# Shaping a minibinder for a cyclic nucleotide-binding domain

The target is a cyclic nucleotide-binding domain-containing protein from Alphaproteobacteria.

Target sequence: MALPKRHVLFRQGESANAVFYIAAGLVHRVVGTANGNERLLAILGPDDFCGEECLTTQSWHSTSAIAMEAAQIIRIEKAAMLSLLRDSSAFSDVFTAFLLSRKLKTEAALIDQLVGSVEQRLRRALLALARTSQGGSDPGIVSNAKQEMLAALVGTTRPRINHFLTKFRELGLIDYGRGMPAGEIHLCAALQQVDERDGP

Starting binder sequence: DEELRRLLARYSPRTAAAVQIAAVIAEQNGLTLSIAVIRRHLQGAPMGYSPSQIALALLRELDKADRRRRRRSGRRPPRR

Computed backbone of the complex, before any changes:
Amino acid sequence: MALPKRHVLFRQGESANAVFYIAAGLVHRVVGTANGNERLLAILGPDDFCGEECLTTQSWHSTSAIAMEAAQIIRIEKAAMLSLLRDSSAFSDVFTAFLLSRKLKTEAALIDQLVGSVEQRLRRALLALARTSQGGSDPGIVSNAKQEMLAALVGTTRPRINHFLTKFRELGLIDYGRGMPAGEIHLCAALQQVDERDGP
Amino acid sequence: DEELRRLLARYSPRTAAAVQIAAVIAEQNGLTLSIAVIRRHLQGAPMGYSPSQIALALLRELDKADRRRRRRSGRRPPRR
């Protein structure tokens, strides 16, 4: 069934009674913050599911799901989901694989937030800046990397940027300041290989 | 049944799951997806159709048929 642009499939806190299977378009999973703002948790596309909380004892939605750009969504009532899980091994295998993939992505995002998300964001920012400066596949050098700019890009303070730049240099991942121009940072190939995990 | 299983064995697990989603939804709305309709959509699907697009196509065909029946009978459709 086709849905209007920017249609709410379910809201955070509502009773969960169906799973939604995306046939076309995009669905945004969002959560409200204490400030009244919304944070984007994930973007879902064709063959993805959402609303599976209805299959748990929680029976209410932890997030909101908003269909974008005239998305086409198949609503699967809880009773139908339970029937599929009970009676179709093909469906059970596919849904289990989907849930496990979501679990891995969610855990990676949580790990990023807990154990050095500033550090990982700085690493990714340096790699991105080097690619932009070089225009090639082997970045090598970041020019004009002012610490204030890096702090703004990463969303942290300049002292925290300096801390992690020092750490990366000590680990042999980058080099700077040894007679090099101010703001020039040389990236070793090991920086790309330290953590090849993509965020959510 | 066994004929449907035999048909779906020729396709990926995701495609099989999508067809079964459509079949269960149809059944819970008092409708039946025939194997002939399923076979036609599987064989006629454009290259690159995702499994969920096949499920949607099956449900749309049933919804058209059901709406024609309901207009003749006056019954309202309950689905999105």

All structures and outcomes below come from computational models and have not been checked by experiment.

## The binder's tail and helix 2

The first variant, R79E, is predicted to leave binding about the same. It reverses a charge in the loop at the binder's C-terminal end, where neither arginine nor glutamate keeps steady contact with the target. The starting sequence remains the best design so far, the one on which each variant is built and against which it is judged.

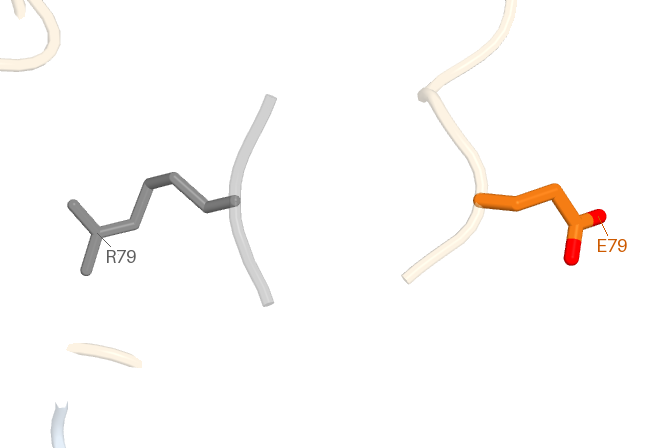
R79E, with the old binder overlaid on the new pose and no target residue near enough to draw; close-ups show the old side chain in gray, the new in orange and target residues in blue. In every panel, a dashed line is a polar contact in that particular model; the text follows the consensus of the predictions, so the two can differ.

A17V, in helix 2, is predicted to impair binding severely. Like alanine, valine rests against target F91 and V94, but its two extra methyl groups may prop the helix away from them. Although binder I21 and I25 gain contact with target I74, binder R14 leaves target V94, and binder S52 loses its hydrogen bond to the backbone of target I22 and its packing against target D47. These distant losses suggest that the whole binder shifts. Alanine stays.

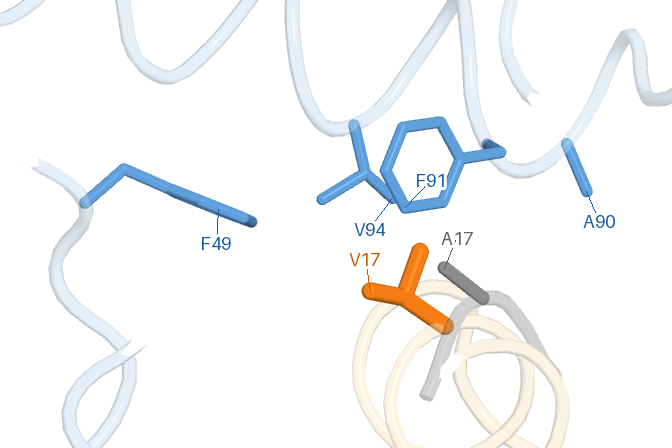
A17V beside target F49, A90, F91 and V94.

## Helix 4 and the loop leading into it

With S52E, the model predicts a large impairment of binding. This serine, near the start of helix 4, nestles against target Y21, A23 and D47. Its backbone hydrogen-bonds to target Y21 and D47, and its side chain to D47 and the backbone of target I22. With glutamate, no reliable bound arrangement emerges. A longer side chain probably cannot fit, and a negative charge beside target D47 could add repulsion.

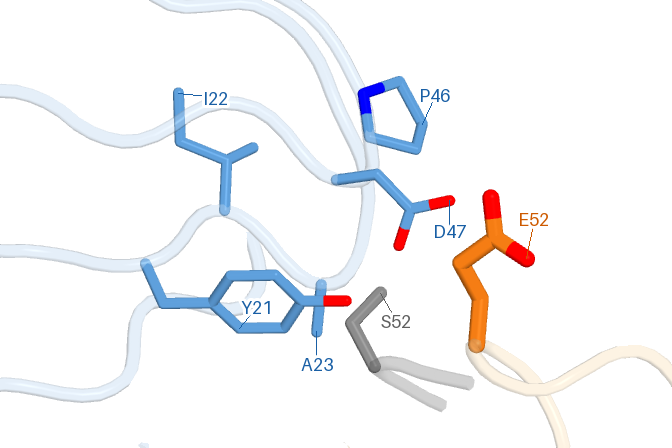
S52E with target Y21, I22, A23, P46 and D47.

S52N is also predicted to impair binding greatly. Asparagine hydrogen-bonds to the backbone of target A23 and lies against target A23 and P46, but serine's whole network of hydrogen bonds is gone. Binder P51 comes away from target D47, and binder L56 from target I74, which binder I25 now touches. Being polar and uncharged is apparently not enough here, so serine is kept.

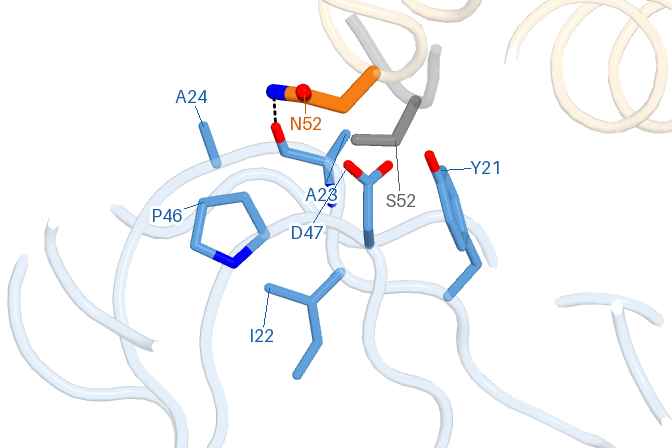
S52N among target Y21, I22, A23, A24, P46 and D47.

The loop change S50R is predicted to improve binding. Serine only grazes target A23, P46 and D47, whereas the longer arginine settles against P46. It also brings positive charge near the acidic target D47, which may help, although no salt bridge appears in this variant. The S50R variant becomes the best design so far.

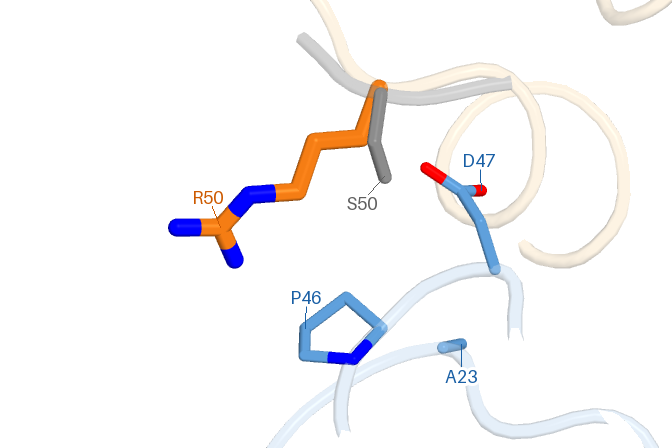
S50R next to target A23, P46 and D47.

A large impairment of binding is predicted for I54V. Neither side chain at this helix 4 position touches the target consistently, so the contacts do not explain the result. One possibility is that isoleucine supports the binder's own fold, which valine, one carbon smaller and a weaker helix former, does less well. The change is dropped.

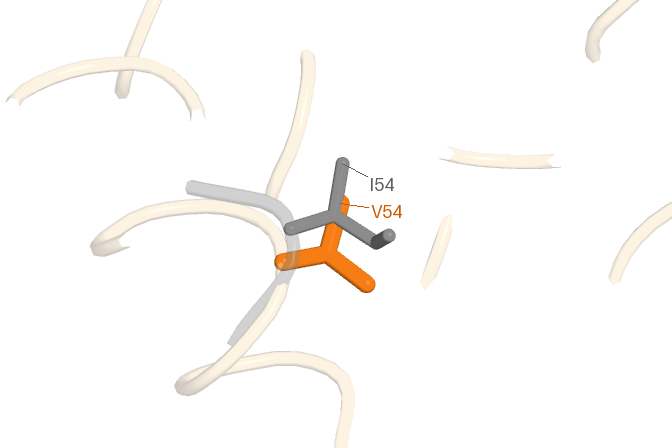
I54V, with no target residue close enough to be shown.

Next door, Q53L is predicted to impair binding. Glutamine just brushes target A23, while leucine packs against it, so the variant fares worse despite a firmer contact. The reason is unclear, though this spot may suit a polar side chain better than a greasy one. Glutamine remains.

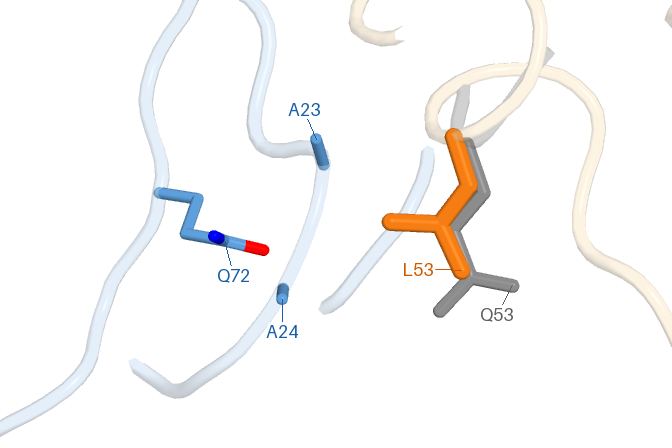
Q53L near target A23, A24 and Q72.

S52F is predicted to impair binding sharply. The phenylalanine ring lies against target Y21, but serine's hydrogen bonds and its packing on target A23 and D47 all disappear. Over on helix 2, binder I21 loses contact with target F49. An aromatic contact seems a poor trade for a small residue that lets helix 4 approach closely, and the change is discarded.

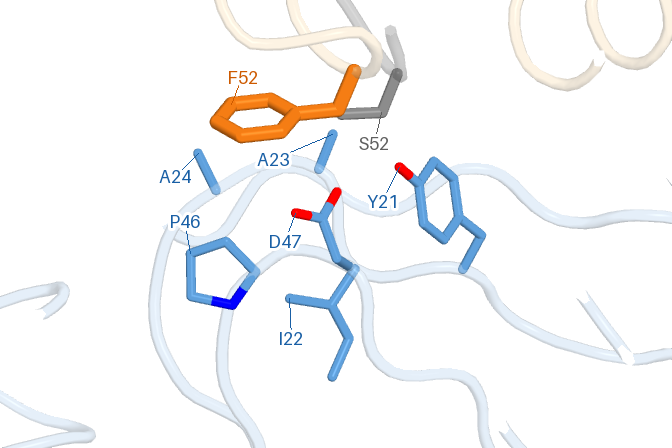
S52F with target Y21, I22, A23, A24, P46 and D47.

## Along the two contact helices

R14Q, in helix 2, makes no appreciable difference to predicted binding. In the best design so far, this arginine forms a salt bridge with target D47 and packs against both D47 and target V94. Glutamine keeps only a glancing touch on V94. The bridge thus appears to contribute little, perhaps because charged groups at a surface are nearly as well satisfied by water. With nothing gained, R14 stays.

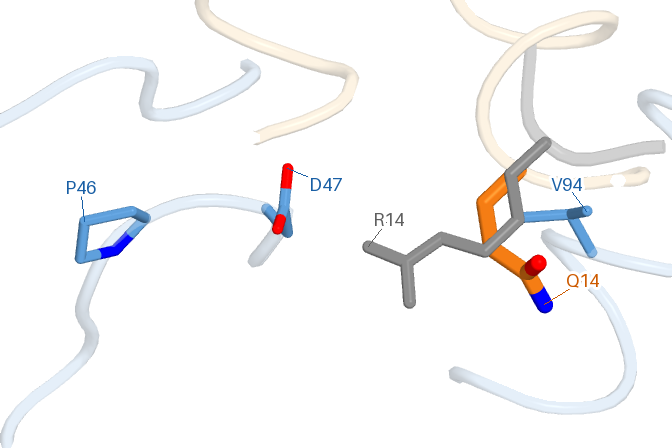
R14Q alongside target P46, D47 and V94.

Binding is predicted to be much the same with L56Y, in helix 4. Tyrosine keeps leucine's contacts with target A23, Q72 and I74, then reaches further to touch target M1 and hydrogen-bond to the backbone of target A2. Binder R50 and S52 also gain interactions with target D47. The position has room for a ring, but contacts with a chain end, which is often mobile, may be worth little. Leucine is retained.

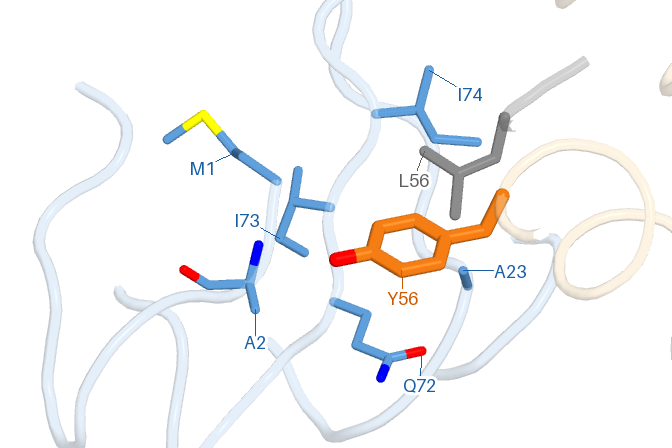
L56Y with target M1, A2, A23, Q72, I73 and I74.

I25F, in helix 2, is predicted to improve binding. Isoleucine only skims the target strand at I74, R75 and I76, while phenylalanine reaches far enough to pack on I74. Its neighbors adjust as well: binder I21 also meets target I74, binder Q20 hydrogen-bonds to target S88, and binder Q28 to the backbone of target R75. In exchange, binder V24 and Q28 leave target A80, and binder R50 leaves target P46.

The ring probably fills a gap over a hydrophobic patch and helps seat helix 2 along the strand. The best design so far now carries S50R/I25F.

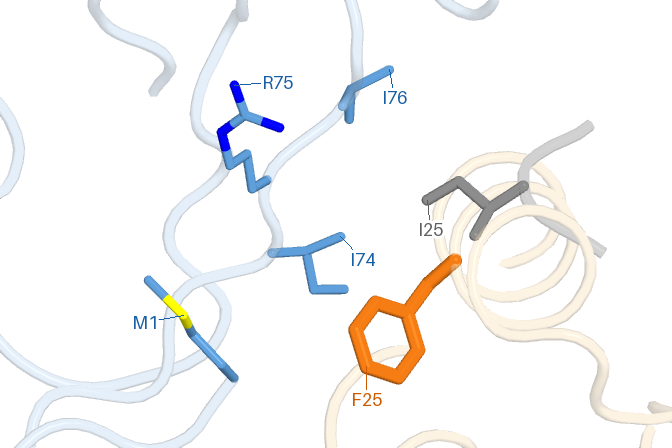
I25F beside target M1, I74, R75 and I76.

For R60E, predicted binding is essentially unchanged. Neither residue at this helix 4 position has a lasting contact with the target. As at binder position 79, reversing a charge outside the interface seems to matter little, and the change is not adopted.

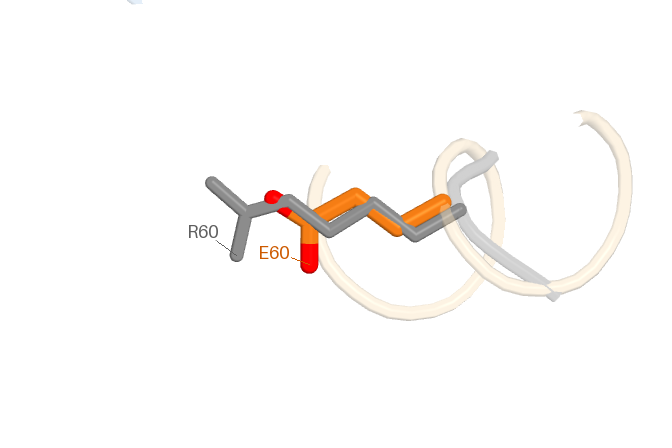
R60E, which has no target residue near enough to draw.

Q28S is predicted to impair binding. From the far end of helix 2, glutamine hydrogen-bonds to the backbone of target R75 and E77 and lies against E77. Serine makes no steady contact at all. It can form hydrogen bonds too, but is presumably too short to reach the strand, so glutamine is kept.

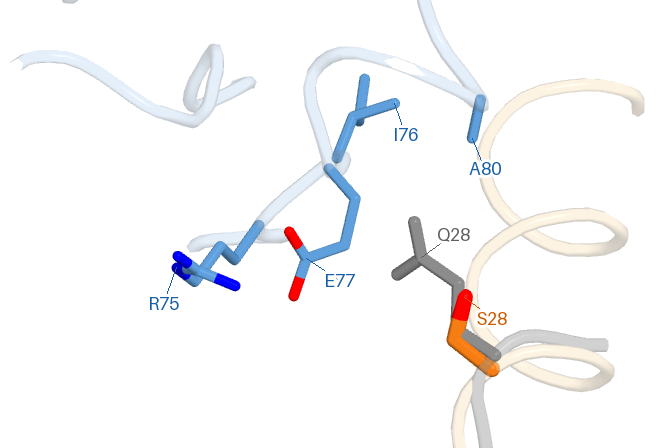
Q28S near target R75, I76, E77 and A80.

S52L is predicted to impair binding heavily. In the best design so far, serine contacts target A23 and P46, and its backbone hydrogen-bonds to target D47. Leucine keeps the packing but loses that bond, while binder L56 moves from target Q72 to A23. Acidic, neutral polar, aromatic and aliphatic replacements have all fared much worse here. Each is larger than serine and lacks its hydroxyl, so size, hydrogen bonding or both could be responsible. Serine stays.

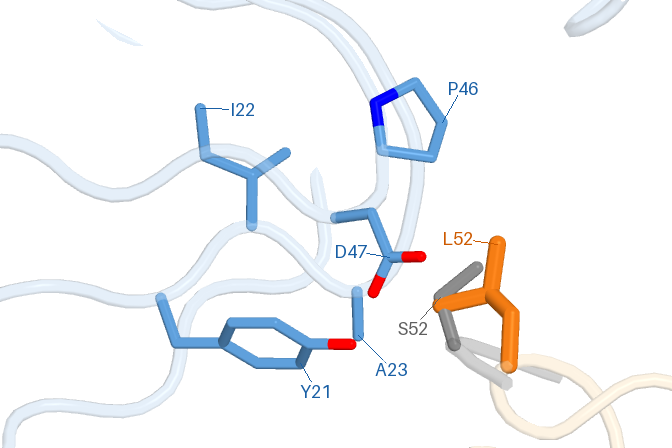
S52L among target Y21, I22, A23, P46 and D47.

## The hydrophobic patch around target I74

The model predicts that I21L improves binding. At the center of helix 2, leucine touches the same target residues as isoleucine: Y21, F49, I74, I76 and F91. The differences lie around it, as binder V24 gains contact with target I76, binder L59 with target Q72, and the backbone of binder S52 hydrogen-bonds to target Y21.

Leucine is the same size as isoleucine but branches one carbon further from the backbone. That shape, which also suits a helix better, may let both contact helices settle more snugly. I21L joins the best design so far.

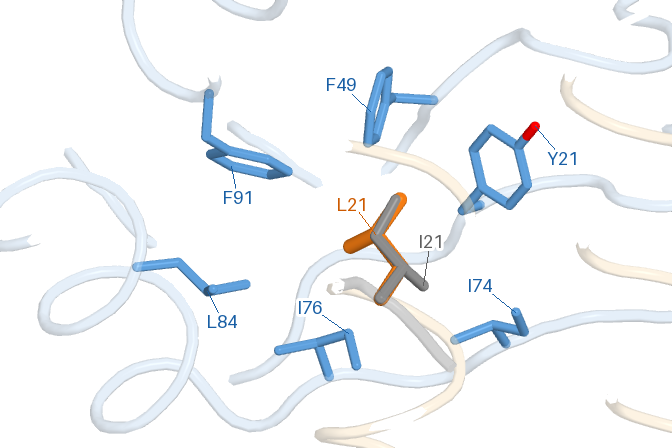
I21L surrounded by target Y21, F49, I74, I76, L84 and F91.

L59F, in helix 4, is predicted to impair binding. Leucine rests on target Q72 and I74, whereas phenylalanine keeps only I74. Binder L56 gains contact with target A23, but binder L21 loses target I76 and binder S52 loses a hydrogen bond to target D47. A ring approaching I74 from this side may crowd an already filled patch and disturb the fit elsewhere. Leucine stays.

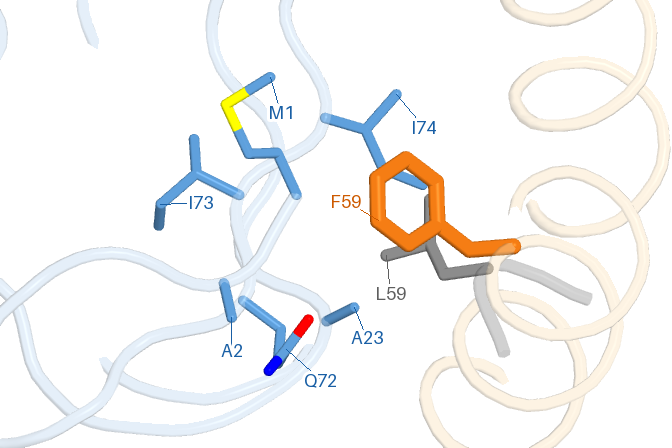
L59F with target M1, A2, A23, Q72, I73 and I74.

## What this target wants from a binder

The best design overall carries I21L/I25F/S50R and is predicted to bind far better than the starting design, with a confidently modelled interface.

Final binder sequence: DEELRRLLARYSPRTAAAVQLAAVFAEQNGLTLSIAVIRRHLQGAPMGYRPSQIALALLRELDKADRRRRRRSGRRPPRR

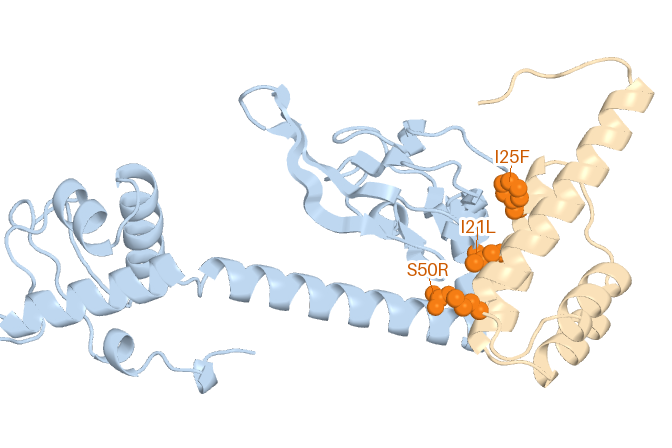
The final complex, with the target in pale blue, the binder in pale orange and the side chains that differ from the start as orange spheres.

The predictions favor a hydrophobic face on helix 2 with each side chain matched to its space. Binder position 17 prefers a small alanine against target F91 and V94. Position 21 prefers leucine amid target Y21, F49, I74, I76 and F91, and position 25 an aromatic ring over target I74 and R75. Binder V24 extends this face to target I76 and L84. On helix 4, leucine suits position 59, against target Q72 and I74, while position 56 accepts leucine or tyrosine.

Polar contacts flank this patch. The models favor serine at binder position 52, tucked beside target A23, P46 and D47, and arginine at position 50, which in the final design hydrogen-bonds to the backbone of target P46 and forms a salt bridge with D47. At the other end, position 28 benefits from a glutamine long enough to reach the backbone of target R75 and E77. The salt bridge from binder R14 appears dispensable, and charge reversals at positions 60 and 79 offer no predicted gain.

Above all, the predictions argue against enlarging binder A17 or S52 and against trimming I54, even though it makes no steady contact with the target. They also disfavor shortening Q28, putting leucine at position 53 and putting phenylalanine at position 59.